Binder edits against a lytic cellulose monooxygenase

The target was a C4-dehydrogenating lytic cellulose monooxygenase from Sordariomycetes.

Target sequence: MKITALASLAWLAVAPLVSAHYSWDKLIVNGQQRGGDWQYIRQHTRGYMPTKWEEILRPDFRCNDNALSGARTQVYTVRPGDRVAVRQAFGANSMEHPGPTQVYLSRAPGSVQSYDGSGDWFKVHQSLVCRQRGPNGFQTDAWCMWGENTIEFTVPSNIPTGEYLARYEHIALHGAHGGEAEFYYACAQLRVEGTSASSIPGPTARIPGVYGTRDPAVNFSVWNGPTRYPHIPGIAVVPGGTIRGNDDGSVGFRTITVSGGGSPPPSNPPPSTPPPPPPPPSSGGAPLYGQCGGEGWDGPRTCAQGTCREQNPWYSQCL

Starting minibinder: MYLDFESAEEVFAFVQRMEEQYGAKVRTRYDEKGNEWFEFEFPDGRVLYMEQDKDNPYRFRIYE

Predicted complex (target, then binder):
């Protein structure tokens, strides 16, 4: 009996599980799982729990807790055009928190197994909003990755041959209005072959540093009926990378490749003045659980219900 | 009642058992206040709640 037949039957027998907390331990290349759990993905010690804003400034924000070394993690060889994904651990089968996903690469100066990710990172994939939903869709299934169990990128052809960390990330936004954005991420170890570029593309960023605690993209409220997510978390996708969806779901599940050497693909232009969300049902203050303060906040600074409590310097909430 | 698990694998194994052995429909819930819980809806219409402890990610309060 062939090992492939047993593996295929095991995959078909996996029951779907809903998950609100994620960890990624399986490498998927061109739709097929490669190796076992943590074989090509740096095992970390955070389990399924997220990193929050106090921790996004630490070096372990690169590849998660206790994963600055990849010496015991193998390296998988890929080529331009390969689809390279990570799948959820623990039999989980669905991302069911609202928010964007992104993939970053960082080229190791030598072996990726000895690379701590302290160099430059560039973004090769961004997933945003794919569904135009009625009220409260941004709290749930407006997002492209809602209900998906993998994060995937396509290896671009315009990057140097060499070894890379690939950082796969989902940002869950359900608490982001309170400074409680949740970051779920892991690093795969890849060798890219079959390319001739002499330098990594830009823009680039360091991790930590790619997100600031005041960034609008990671403080966005999914509550109170937003109609668009007019942000890109961190840095723009490089030429040769991909973007799925847009800021309001008007393009559906379309994936666009950013043109090599040209301008980034157009996103929906921001409206000159976005329509405000429906006003809170109040006569002079934020609704219960609504934002009522913070540095740079230009909305209501009193509460129609509850008391305005400071959660962090950028966000106060009616509680 | 409280349940204490040793790992995420044990948490998801419990959830899978509720679905497979008892026919529960499982939903993950969260609110604007930052609370998170599982809901298990059984075929007879009963609902069991499994609320994650805010300080221990592997401890849950279970109630109807």
């Amino acid at each position: 009996m062939k090992i492939t037949a047993l593996a295929s039957l095991a995959w078909l027998a996996v029951a779907p599980l809903v998950s609100a907390h994620y960890s990624w331990d399986k490498l998927i290349v061109n739709g097929q799982q490669r190796g076992g759990d943590w074989q090509y993905i740096r095992q970390h010690t955070r389990g399924y729990m997220p990193t929050k804003w106090e921790e996004i400034l630490r070096p372990d924000f690169r590849c998660n807790d206790n994963a600055l070394s990849g010496a015991r993690t193998q390296v998988y060889t890929v080529r331009p055009g390969d689809r390279v994904a990570v799948r959820q651990a623990f039999g989980a089968n669905s991302m069911e928190h609202p928010g964007p996903t992104q993939v970053y690469l960082s080229r190791a100066p030598g072996s990726v197994q000895s690379y701590d990710g302290s160099g430059d990172w560039f973004k090769v994939h961004q997933s945003l909003v794919c569904r135009q939903r009625g009220p409260n869709g941004f709290q749930t299934d407006a997002w492209c990755m809602w209900g998906e169990n993998t994060i995937e990128f396509t290896v671009p052809s315009n990057i140097p041959t060499g070894e890379y960390l690939a950082r796969y990330e989902h940002i869950a936004l359900h608490g982001a209005h309170g400074g409680e954005a949740e970051f779920y991420y892991a690093c795969a170890q890849l060798r890219v072959e079959g390319t001739s570029a002499s330098s990594i593309p830009g823009p680039t960023a360091r991790i930590p540093g790619v997100y600031g605690t005041r960034d609008p993209a990671v403080n966005f409220s999914v509550w109170n009926g937003p109609t668009r997510y007019p942000h890109i978390p961190g840095i723009a996708v490089v030429p040769g990378g991909t973007i799925r969806g847009n800021d309001d779901g008007s393009v559906g599940f379309r994936t666009i490749t950013v043109s090599g050497g040209g301008s980034p693909p157009p996103s929906n232009p921001p409206p000159s003045t976005p329509p405000p969300p429906p006003p809170p049902p109040s006569s002079g203050g934020a609704p219960l659980y609504g934002q009522c303060g913070g540095e740079g906040w230009d909305g209501p600074r009193t509460c129609a219900q509850g008391t305005c409590r400071e959660q962090n310097p950028w966000y106060s909430q009616c509680l | 009642m409280y349940l204490d698990f040793e790992s995420a694998e044990e948490v998801f194994a419990f959830v899978q058992r509720m679905e497979e052995q008892y026919g529960a429909k499982v939903r993950t819930r969260y609110d604007e206040k930052g609370n998170e819980w599982f809901e298990f809806e059984f075929p007879d219409g009963r609902v069991l709640y499994m609320e994650q402890d805010k300080d221990n990610p592997y401890r849950f309060r279970i109630y109807e």

All structures and binding effects here were predicted by computation, not measured in a laboratory.

Trial 1. Gln16Asp + Glu32Ser + Lys33Ser lowered the binder's predicted affinity. Of these residues, only Glu32, in a loop, had held steady contacts: a backbone hydrogen bond to target His177 and packing against His177 and Trp223. The variant could not be placed reliably. A short serine may have weakened that packing, though no edit was isolated. The starting design remained the reference.

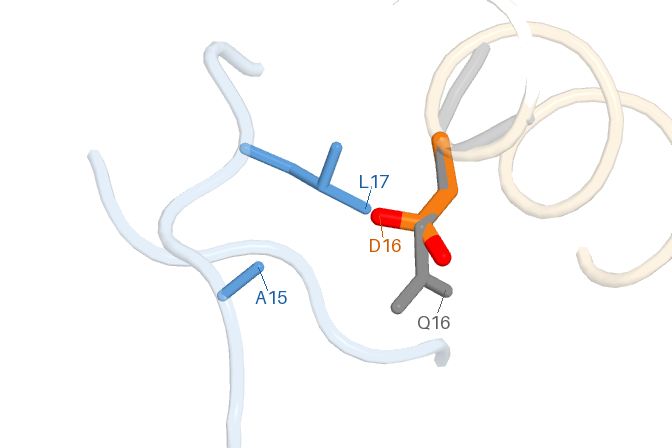
Gln16Asp overlaid on the earlier pose near target Ala15 and Leu17, with the old side chain gray, the new one orange and target residues blue. Each close-up shows one of several predicted models, with close polar atoms joined by dashes; a bond that most other predictions lack is treated as absent in the text.

Trial 2. Phe12Val + Thr28Val + Glu36Leu gave a predicted affinity loss and was dropped. Phe12, on the first helix, had packed against target Leu17, Tyr48, Phe90 and Ala92, while the strand residues Thr28 and Glu36 had respectively touched Ala20 and hydrogen-bonded to His97 and His174. No dependable pose emerged. Valine offers less surface than phenylalanine, and leucine cannot make glutamate's hydrogen bonds, so either could have contributed.

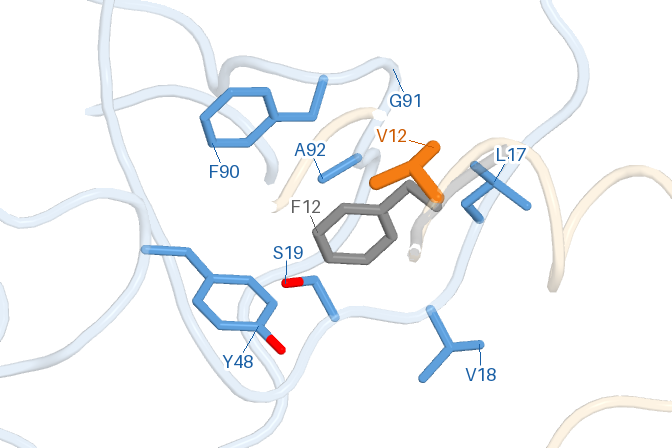
Phe12Val overlaid on the earlier pose, with target Leu17, Tyr48, Phe90 and Ala92.

Trial 3. With Phe38Tyr in place, predicted binding rose, and the variant became the reference. Phe38, on the third strand, had no stable contact, and tyrosine only grazed target Val18. The pose shifted, however, and binder Val26 came to pack on Val18. The benefit may have come from this reseating more than from any direct contact of the added hydroxyl.

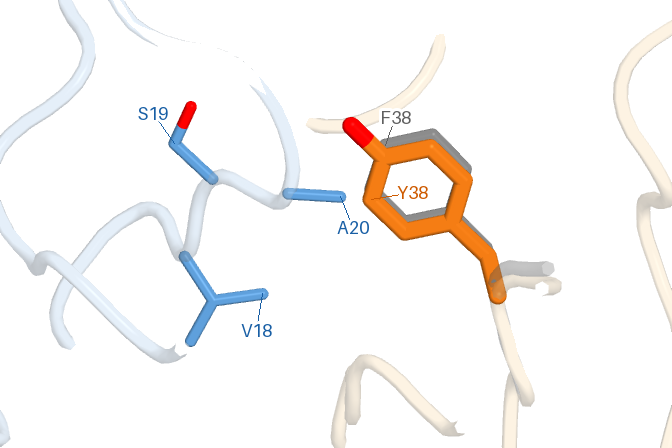
Phe38Tyr near target Val18, Ser19 and Ala20, with the old binder overlaid on the new pose.

Trial 4. Thr28Leu showed a predicted affinity gain and was carried forward. In the shifted pose, threonine had packed on target Val18, Ser19 and Ala20. Leucine kept only Ala20, and binder Val26 lost Val18, but binder Glu32 gained a hydrogen bond to target Asn224 and a backbone one to Gln317. The local contacts did not explain the gain, which may have reflected those distant bonds.

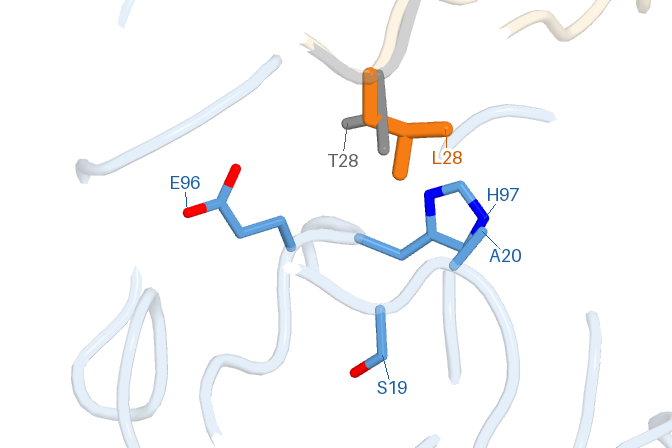
Thr28Leu near target Ser19, Ala20, Glu96 and His97, with the old binder overlaid on the new pose.

Trial 5. Phe12Trp + Asp31Glu sharply lowered predicted affinity and was discarded. Phe12 had nestled among target Leu17, Ser19, Tyr48, Phe90 and Ala92, whereas Asp31 had only brushed Trp223. The variant's placement was uncertain. Tryptophan may have been too large for that largely nonpolar site, although the second edit could not be excluded.

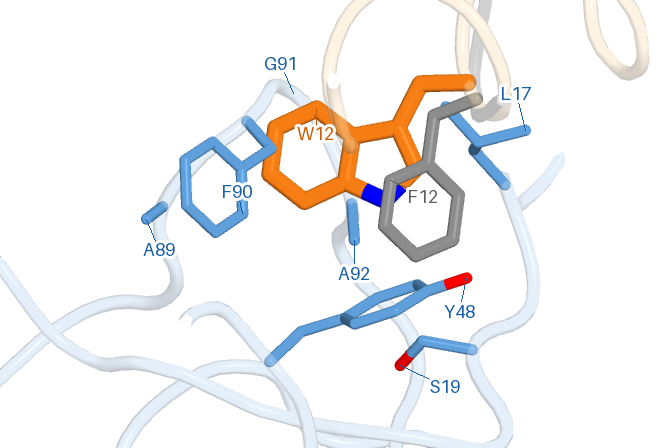
Phe12Trp overlaid on the earlier pose, with target Leu17, Tyr48, Phe90 and Ala92.

Trial 6. Leu28Met + Tyr30Thr + Phe60Leu gave a large predicted loss, leaving the reference unchanged. Leu28 had rested on target Ala20, and Phe60 had skimmed Tyr48. Tyr30, on the second strand, had covered target His97, Pro98, His174 and Trp223 and hydrogen-bonded to the Gln139 backbone. No reliable pose remained. Small, polar threonine perhaps left that patch uncovered, but all three edits were suspects.

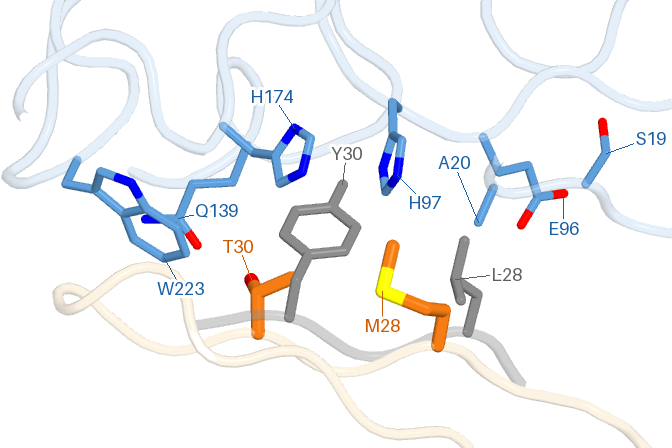
Tyr30Thr and Leu28Met overlaid on the earlier pose, with target Ala20, His97, Gln139, His174 and Trp223.

Trial 7. With Leu28Ile + Tyr30Leu in place, modelled binding rose, giving a new reference. Ile28 added target Val18 and Glu96 to the Ala20 contact, and binder Val26 regained Val18. Leu30 kept tyrosine's packing partners without its Gln139 bond. Binder Glu32 and Lys33 lost contacts with target Tyr315, Gln317 and Tyr289. Better packing along the strand seemed to outweigh these losses, and position 30 evidently did not require a ring.

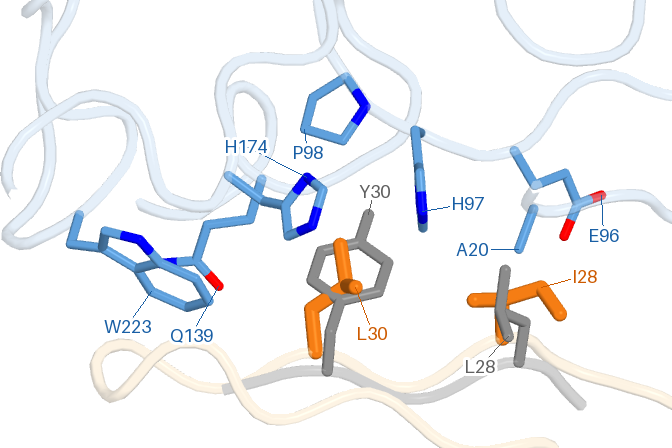
Tyr30Leu and Leu28Ile with target Ala20, Glu96, His97, Pro98, His174 and Trp223.

Trial 8. Glu19Trp registered a large predicted affinity loss and was not kept. This helix glutamate had lightly touched target Ala15, Pro16 and Leu17. Tryptophan packed on Ala15, but the pose moved: binder Tyr38 gained target Ala20 while Ile28 lost Glu96. The bulky ring may have pushed the binder into a poorer overall fit.

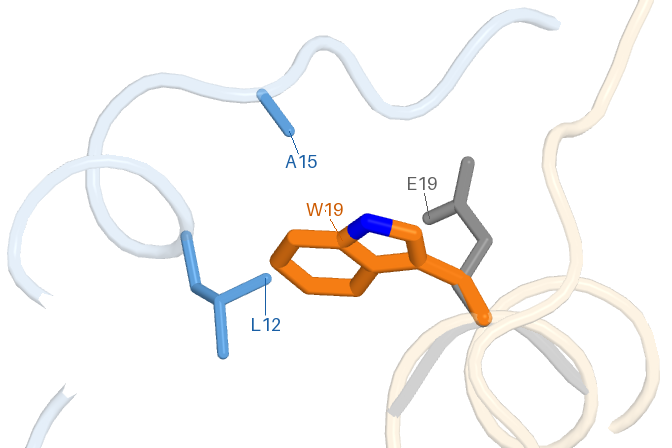
Glu19Trp near target Leu12 and Ala15, with the old binder overlaid on the new pose.

Trial 9. Glu9Arg + Glu19Gln + Glu32Pro raised predicted affinity, and all three edits entered the reference. Arg9 packed on target Phe90 as glutamate had. Gln19 replaced glancing contacts with a hydrogen bond to the target's Pro16 backbone, plausibly because its amide can donate one. Pro32 retained the His177 backbone bond and Trp223 packing but lost the Asn224 bond, and binder Phe12 lost target Leu17. The new bond, a stiffer loop or reduced negative charge could each have helped.

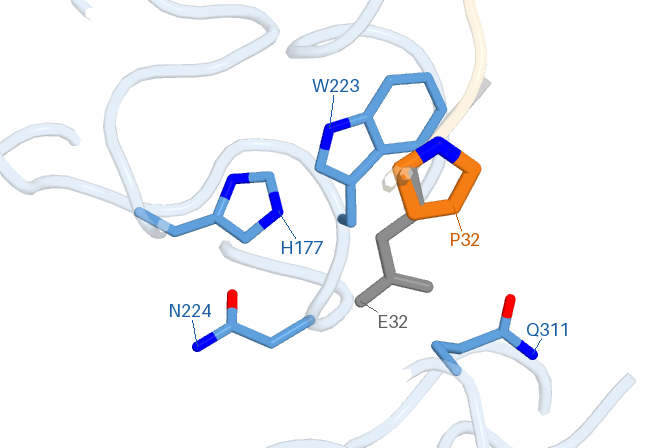
Glu32Pro with target His177, Trp223 and Asn224.

Trial 10. Ile28Lys produced a steep predicted loss and was set aside. Isoleucine had packed against target Val18, Ser19, Ala20 and Glu96, whereas the lysine variant found no convincing pose. Even with acidic Glu96 nearby, the site appeared to prefer compact nonpolar packing to a long, charged side chain.

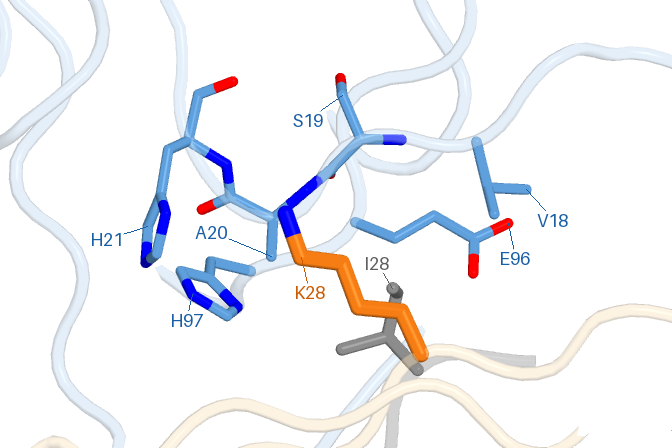
Ile28Lys overlaid on the earlier pose, with target Val18, Ser19, Ala20 and Glu96.

Trial 11. With Pro32Lys in place, predicted binding fell sharply, so proline stayed. It had packed on target Trp223 and hydrogen-bonded through its backbone to His177, while the variant had no trustworthy placement. Flexibility alone was an incomplete explanation, since glutamate had made both contacts earlier. Lysine's positive charge may also have been unwelcome.

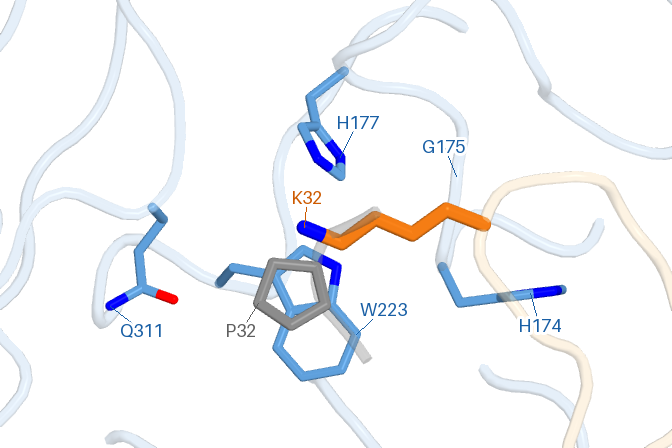
Pro32Lys overlaid on the earlier pose, with target His174, His177 and Trp223.

Trial 12. Pro32Asn + Tyr38Glu came out with a large predicted loss and was dropped. Asn32 preserved both of proline's contacts. Where Tyr38 had grazed target Val18 and Ala20, glutamate packed on Ser19 and hydrogen-bonded to it and to the Ala20 backbone. These contacts did not account for the result. Burying a charge or loosening the loop may have cost more than the new bonds returned.

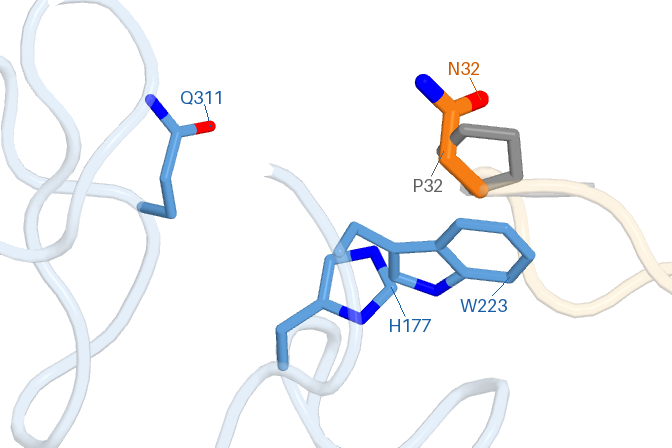
Pro32Asn with target His177, Trp223 and Gln311.

Trial 13. Phe12Tyr + Ile28Glu + Pro32Gln greatly lowered predicted affinity, and the reference stood. The original residues had packed at separate target sites: Phe12 around Tyr48 and Phe90, Ile28 around Val18 and Ala20, and Pro32 on Trp223. The variant's pose was unresolved. Each edit added polarity at a packing contact, a plausible cause that could not be assigned to any one.

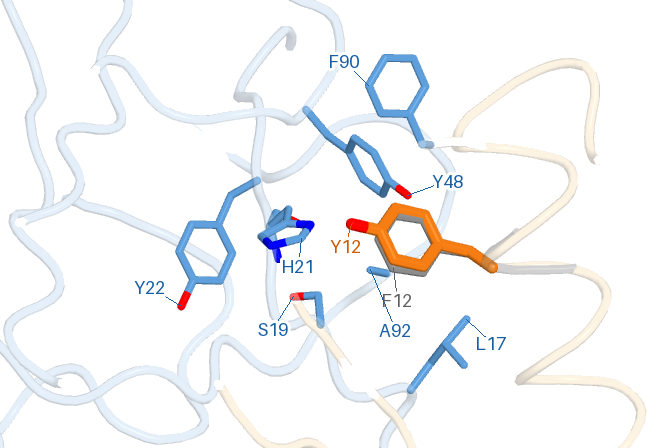
Phe12Tyr overlaid on the earlier pose, with target Ser19, Tyr48, Phe90 and Ala92.

Trial 14. Ala8Gly + Pro32Ala gave a large predicted loss and was discarded. Ala8, on the first helix, had packed against target Tyr48 and Phe90, and Pro32 against Trp223. No secure pose was found. Both edits removed nonpolar surface and freed the backbone, which may have weakened the helix, the loop or both.

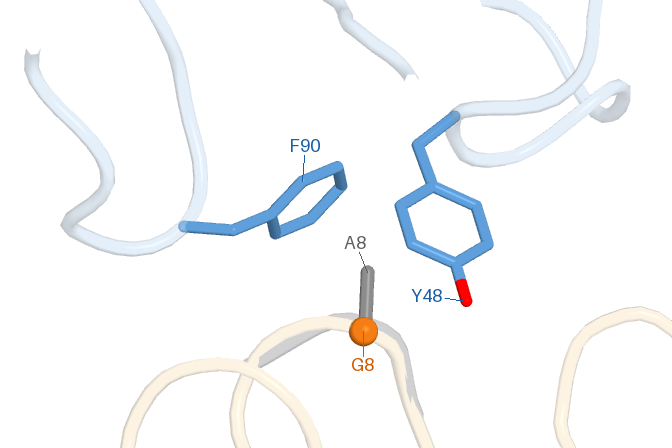
Ala8Gly overlaid on the earlier pose, with target Tyr48 and Phe90.

Trial 15. With Phe12Arg + Val15Phe in place, modelled binding fell steeply, and neither edit was retained. Phe12 had sat against target Ser19, Tyr48, Phe90 and Ala92, with Val15 farther along the helix on Leu17. The variant could not be positioned reliably. A charge among the aromatic rings, crowding at Leu17, or both could have been responsible.

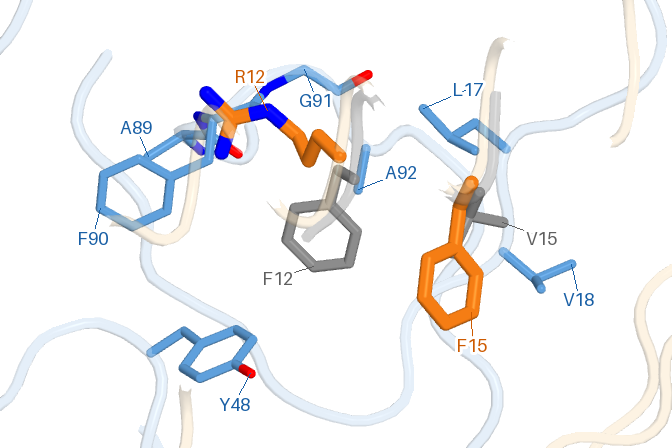
Phe12Arg and Val15Phe overlaid on the earlier pose, with target Leu17, Tyr48, Phe90 and Ala92.

Trial 16. Arg61Gln left predicted affinity about the same, and the reference was kept. Neither side chain at this fifth-strand position made a lasting target contact, which probably explained why removing the charge mattered so little.

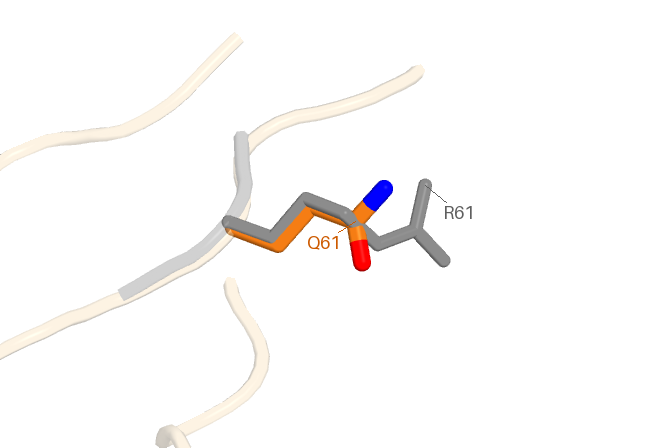
Arg61Gln, with no target residue close enough to be drawn.

The best design was that of trial 9, carrying Glu9Arg + Glu19Gln + Thr28Ile + Tyr30Leu + Glu32Pro + Phe38Tyr. It was predicted to bind far better than the start, with a confidently modelled interface.

Final sequence: MYLDFESAREVFAFVQRMQEQYGAKVRIRLDPKGNEWYEFEFPDGRVLYMEQDKDNPYRFRIYE

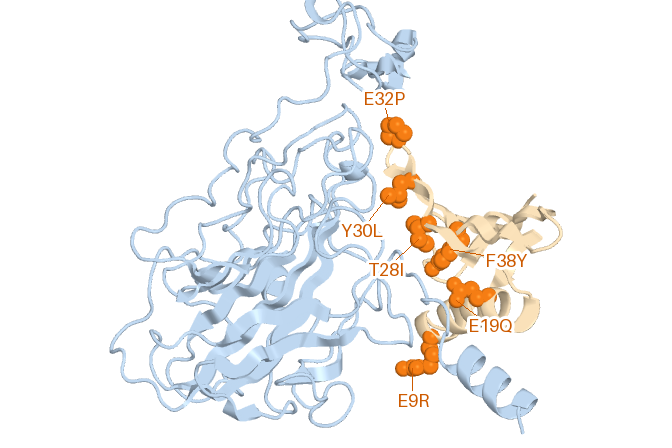
The whole final complex, with the target pale blue, the binder pale orange and side chains that differ from the start as orange spheres.

On the binder's helix, the predictions favored small Ala8 and aromatic Phe12 against target Tyr48 and Phe90, Val15 against Leu17, and a hydrogen-bond donor, Gln19, at the Pro16 backbone. Every variant replacing Phe12 fared worse, although each carried other edits. On the strands and loop, they favored branched nonpolar residues at 28, against target Val18 and Ala20, and at 30, against Pro98, His174 and Trp223, with Pro32 beside His177 and Trp223 and tyrosine at 38.

The favored design also retained Glu36, which hydrogen-bonded to target His21, His97 and His174 despite lying near the like-charged Glu182. Binder Gln52, Pro57 and Tyr58 gathered around target Tyr48 and Met49 but were never varied. The clearest things to avoid, according to the single-edit predictions, were tryptophan at 19 and lysine at 28 or 32. Combined edits also argued, less directly, against shrinking the packing side chains or making them polar.